Mutating an antibody Fv against peptidyl-tRNA hydrolase

The target was peptidyl-tRNA hydrolase: MSTKQAVVVRTDLGMGTGKLAAQVAHASLSAYEDTGAKTRRAWKGEGQTKVVLKAAGESQVFELADRAGREGLPHAVIRDAGRTQLDSGTVTTLAVGPGEESTVDKVTGDLSLY

The starting Fv was: VH: QVQLVQSGAEVKKPGASVKVSCKASGYTFTDYNINWVRQAPGQGLEWMGWIVDPYEPPNYAQKVQGRVTMTADTSTSTAYMDLRSLRSDDTAVYYCARNELPENSYYYIGMAVWGQGTTVTVSS VL: DIVMTQTPLSLSVTPGQPASISCKSSQSLDPPYRPTKLYWYLQKPGQPPQLLIYEVSKRFSGVPDRFSGSGSGTDFTLKISRVEAEDVGIYYCMQNLNNLPTFGQGTKVEIK

All structures and binding effects here were computed, and none was measured. Numbering runs sequentially along each chain. Binder residues are labelled heavy or light, and unlabelled residues are the target's.

Heavy Y106, Y107 and Y108 of CDR-H3 lay against target loops D34–G36 and G72–P74. CDR-H1 and CDR-H2 faced the basic helix bearing R40, R41 and K44, while CDR-L1 reached F62 and the strand at H75. Each trial was compared with the parent sequence, the best design up to that point.

1. Light P31->F, P32->D and P35->R replaced CDR-L1 prolines that, respectively, made no steady contact, grazed R79 and rested on H75. With these in place, the binder was predicted to bind better, and all three were kept. Light R35 retained H75 and added a salt bridge to D34, a plausible source of the gain, while the other two only brushed the target.

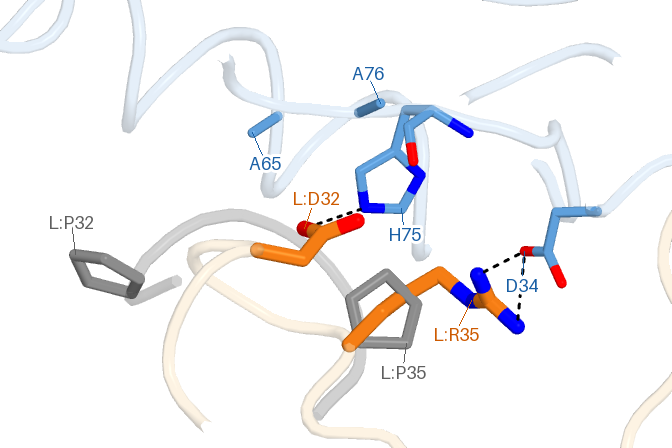
Light P32->D and P35->R near D34, H75 and A76, with old side chains (gray) overlaid on the new pose, new ones orange and target residues blue. Throughout, dashed lines are the polar contacts of just the one model drawn; the description keeps to bonds found in a majority of the models.

2. Heavy D31->S, V52->P and Y108->H changed residues that touched K38 and R41, R40, and T35–A37, respectively. They rendered the binder less potent in the prediction. Heavy S31 lost the salt bridge to R41, and heavy H108, despite a backbone bond to D34, lost T35 and the hydrogen bond to A37. Either loss could have mattered.

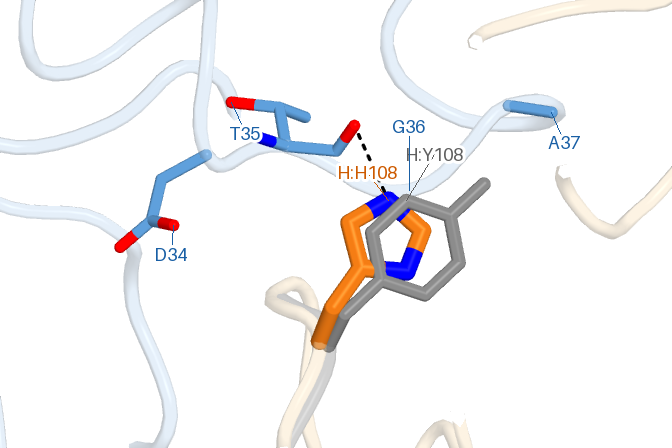
Heavy Y108->H beside D34–A37.

3. Heavy T30->Y altered a residue whose backbone bonded to R41, while heavy Y32->F and light Y33->M altered tyrosines skimming A37 and V77. The predicted hold stayed about as it was, and the parent sequence stood. The R41 bond survived, as a backbone bond can, and new packing on R41 and F62 brought no clear benefit.

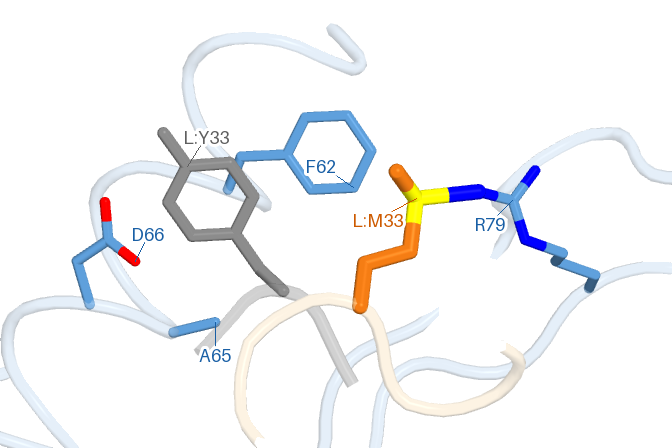
Light Y33->M near F62, A65, D66 and R79.

4. Heavy L101->M, N104->Q and Y106->I changed a leucine against G36, an asparagine grazing E71 and G72, and a tyrosine with extensive side-chain contacts. The binder was expected to bind about the same, so none was kept. Heavy I106 gave up L73, G99, E100 and T103 but preserved the backbone bonds to G36 and G72, suggesting that these mattered more than the ring.

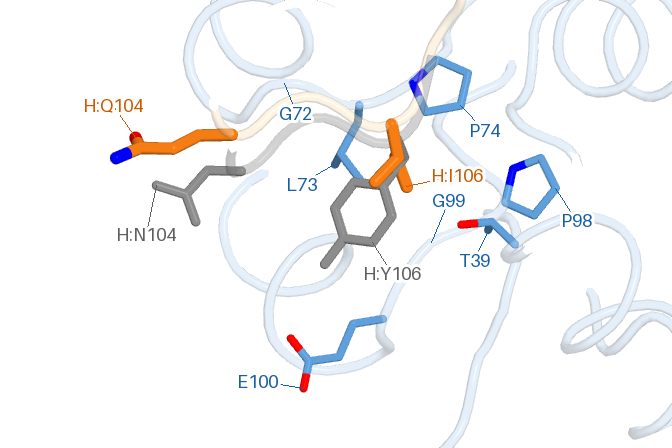
Heavy Y106->I and N104->Q near T39, G72–P74 and P98–E100.

5. Heavy V52->Q, light F31->I and light R34->K replaced residues that leaned on R40, brushed R79 and paired with D66. The binder became more potent in the model, and this became the parent sequence. Heavy Q52 kept R40 and hydrogen-bonded to the E33 backbone, which valine's side chain cannot do. Light I31's backbone bonded to R79. These bonds may have outweighed light K34's lack of steady contact.

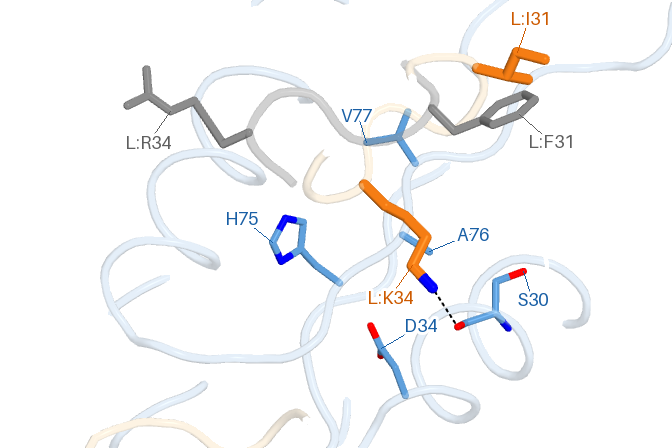
Light R34->K and F31->I near D34 and H75–V77, with the old binder overlaid on the new pose.

6. Heavy Q52->A, light D32->P and light K34->R changed the glutamine bonded to E33, an aspartate now paired backbone to backbone with V77, and the unengaged lysine. They left the predicted hold far looser. Light R34 found a salt bridge with D34, but the E33 and V77 bonds vanished. Alanine has no polar tip and proline no backbone NH, which probably explains those losses.

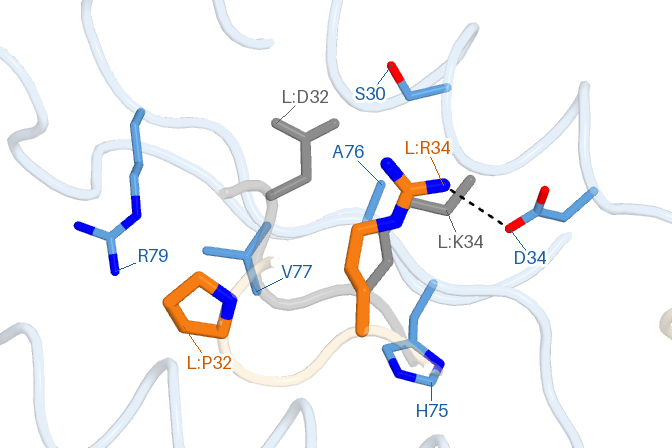
Light K34->R and D32->P near D34, H75–V77 and R79.

7. Heavy Y32->M, light Y33->W and light K34->T replaced residues that grazed A37, lay on F62 and V77, and had no steady partner. Predicted binding was about the same, and the parent sequence remained. Light W33 kept F62 and traded V77 for R79, while light T34 reached A65, D66 and H75. Extra contacts did not guarantee a gain.

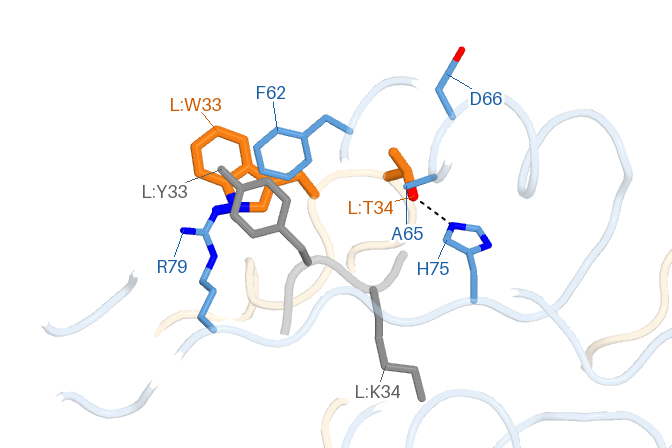
Light K34->T and Y33->W near F62, D66, H75 and R79, with the old binder overlaid on the new pose.

8. Heavy T30->D, heavy N104->G and light F60->A changed the residue backbone-bonded to R41, one skimming E71 and G72, and a CDR-L2 residue without steady contact. They rendered the binder more potent by prediction and were carried forward. Contacts at all three positions were unchanged and did not explain the gain, although aspartate may suit the basic helix.

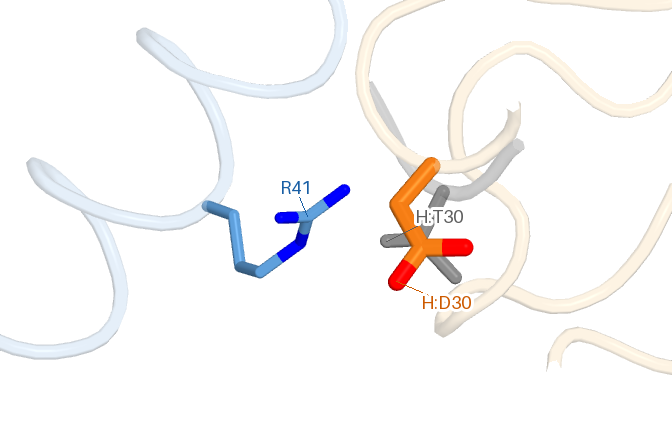
Heavy T30->D beside R41.

9. Heavy Y107->F altered a ring lying on D34 and G72–H75. Light Y33->I and K34->R altered residues that now both bonded to D66, the tyrosine also touching F62, A65 and V77. The modelled hold became looser. Light R34 kept the salt bridge, but heavy F107 lost H75 and light I33 retained only F62. Either tyrosine's removal could have been responsible.

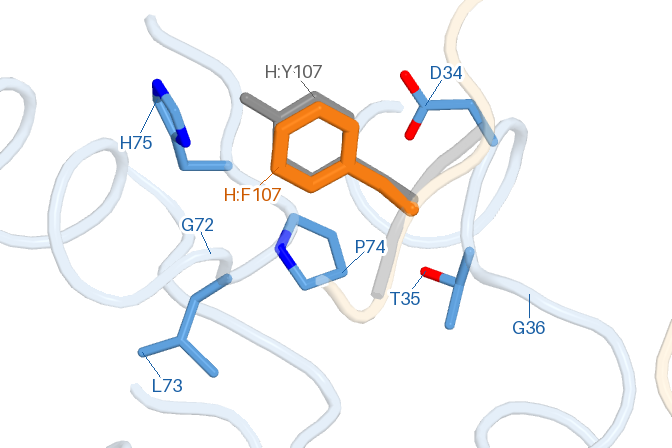
Heavy Y107->F near D34–G36 and G72–H75.

10. Heavy Y106->L, Y107->S and Y108->R replaced all three tyrosines set against the two target loops. The binder was predicted to bind far worse, and no reliable pose emerged. Since heavy position 106 had accepted isoleucine, losing the other two rings was the likelier cause.

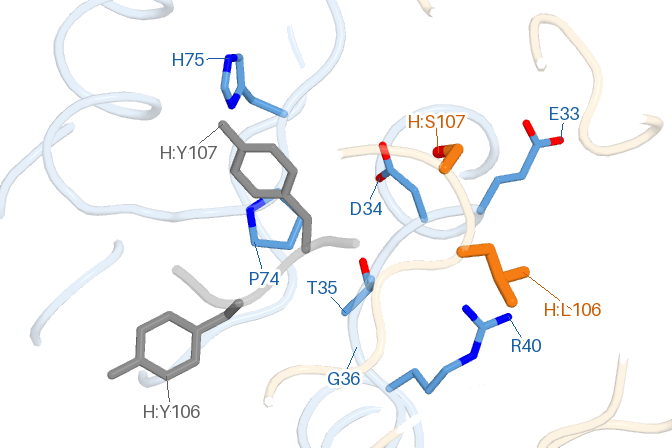
Heavy Y106->L and Y107->S near D34–G36, P74 and H75, with the variant overlaid on the earlier design's pose.

11. Heavy E56->H, heavy Y108->L and light Y33->E removed a glutamate paired with R40 and K44, the ring on D34–A37, and the ring on F62 and D66. Predicted potency fell sharply, and the binder could not be placed with confidence. Lost salt bridges, lost packing or a new acid near D66 could each have contributed.

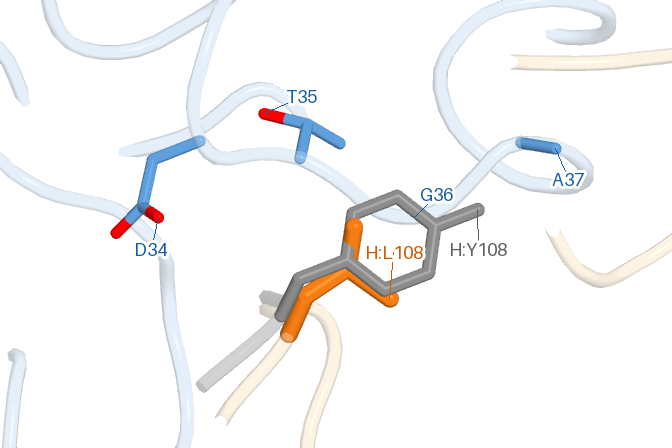
Heavy Y108->L beside D34–A37.

12. Heavy D31->Q, P54->Y and S105->N changed a residue against K38 and two that only grazed A37 and R41, or G72. They left the computed hold far looser. Heavy Q31 and N105 kept similar contacts, heavy Y54 made no steady ones, and nearby contacts shifted both ways. This hardly explained the drop, though the proline may have shaped CDR-H2.

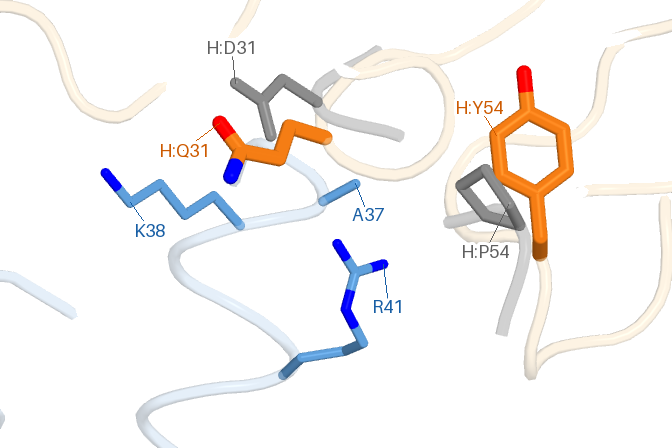
Heavy D31->Q and P54->Y near A37, K38 and R41.

13. Heavy D30->N, D53->S and Y108->D replaced two aspartates engaging R41, by backbone bond and salt bridge respectively, and the ring on D34–A37. With these in place, the binder was expected to bind far worse. Both R41 bonds disappeared, and heavy D108 had no steady contact. A short acid was probably a poor substitute for a ring beside acidic D34.

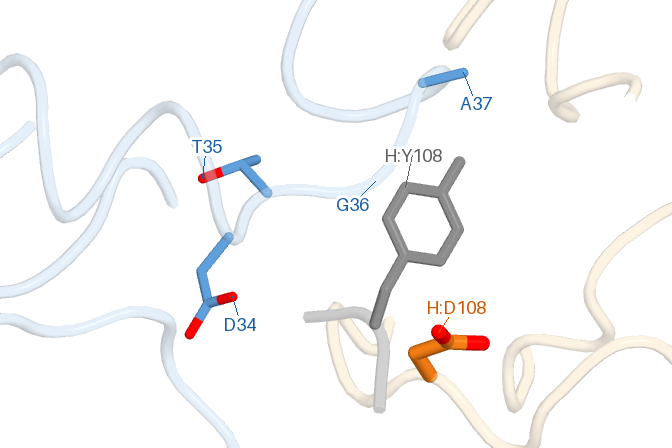
Heavy Y108->D beside D34–A37.

14. Heavy Y55->N, light D32->P and light K34->R changed a ring on R41, an aspartate hydrogen-bonded to V77 and R79, and the lysine paired with D66. They rendered the binder far less potent in the prediction. Heavy N55 only brushed R41, light P32 lost both bonds, and light R34 switched to D34. The light pair had also appeared in trial 6, casting suspicion on it without isolating it.

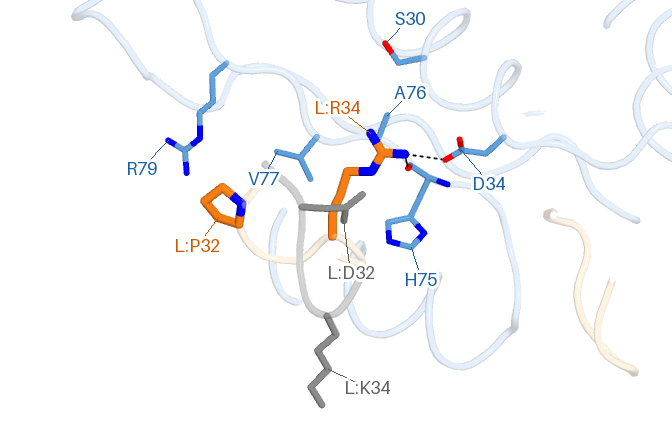
Light D32->P and K34->R near D34, H75–V77 and R79, with the old binder overlaid on the new pose.

15. Heavy Q52->K, heavy Y107->L and light D32->M altered residues touching E33 and R40, D34 and G72–H75, and A76, V77 and R79. The predicted hold became far looser. Heavy K52 put a positive charge beside R40, heavy L107 kept only D34 and P74, and light M32 merely grazed V77. Repulsion and lost contacts probably combined.

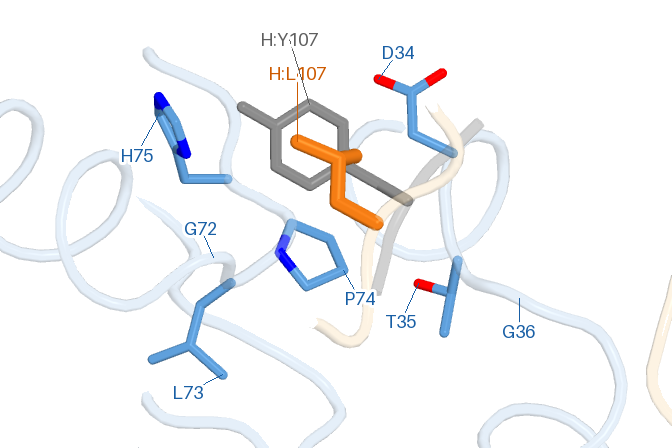
Heavy Y107->L near D34–G36 and G72–H75.

16. Heavy Y55->V, light D30->I and light D32->E replaced the ring on R41, an aspartate skimming R79, and the aspartate bonded to V77. The binder was predicted to bind far worse. Heavy V55 lost R41, and light I30 made no steady contact. Light E32 formed a salt bridge with R79 but left V77, suggesting that length mattered as well as charge.

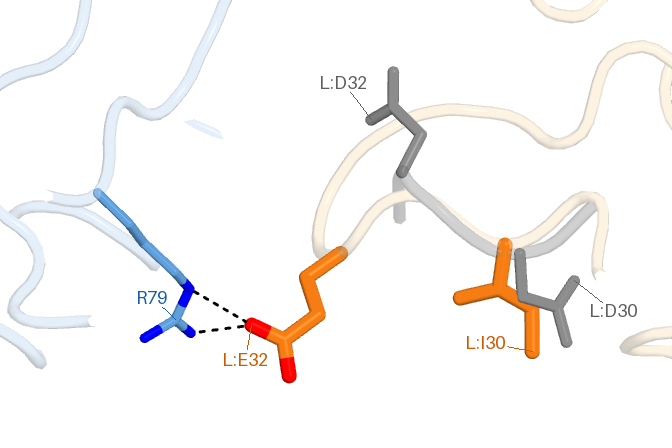
Light D32->E and D30->I near R79, with the old binder overlaid on the new pose.

The best design came from trial 8 and was predicted, with a confidently modelled interface, to bind far better than the start. It carried heavy T30->D, V52->Q and N104->G, with light P31->I, P32->D, R34->K, P35->R and F60->A: VH: QVQLVQSGAEVKKPGASVKVSCKASGYTFDDYNINWVRQAPGQGLEWMGWIQDPYEPPNYAQKVQGRVTMTADTSTSTAYMDLRSLRSDDTAVYYCARNELPEGSYYYIGMAVWGQGTTVTVSS VL: DIVMTQTPLSLSVTPGQPASISCKSSQSLDIDYKRTKLYWYLQKPGQPPQLLIYEVSKRASGVPDRFSGSGSGTDFTLKISRVEAEDVGIYYCMQNLNNLPTFGQGTKVEIK

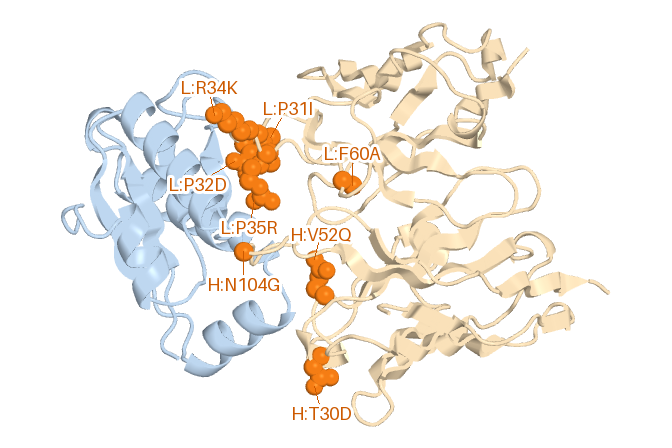
The final complex, with the target pale blue, the binder pale orange and side chains differing from the start as orange spheres.

Because mutations came in groups, each position's role remains an inference. The predictions favored tyrosines at heavy 107 and 108 against the two target loops, while heavy 106 seemed to contribute mainly through its backbone. Facing the basic helix, they favored acids at heavy 30, 31, 53 and 56, tyrosine at heavy 55, and glutamine at heavy 52 to reach the E33 backbone. In CDR-L1, they favored a short aspartate at light 32 along V77, a large side chain at light 33 over F62, and light R35 and K37 paired with D34.

The predictions argued against stripping the rings from heavy 55, 107 or 108, removing the acids facing the helix, placing positive charge beside R40, and replacing heavy P54 or light D32.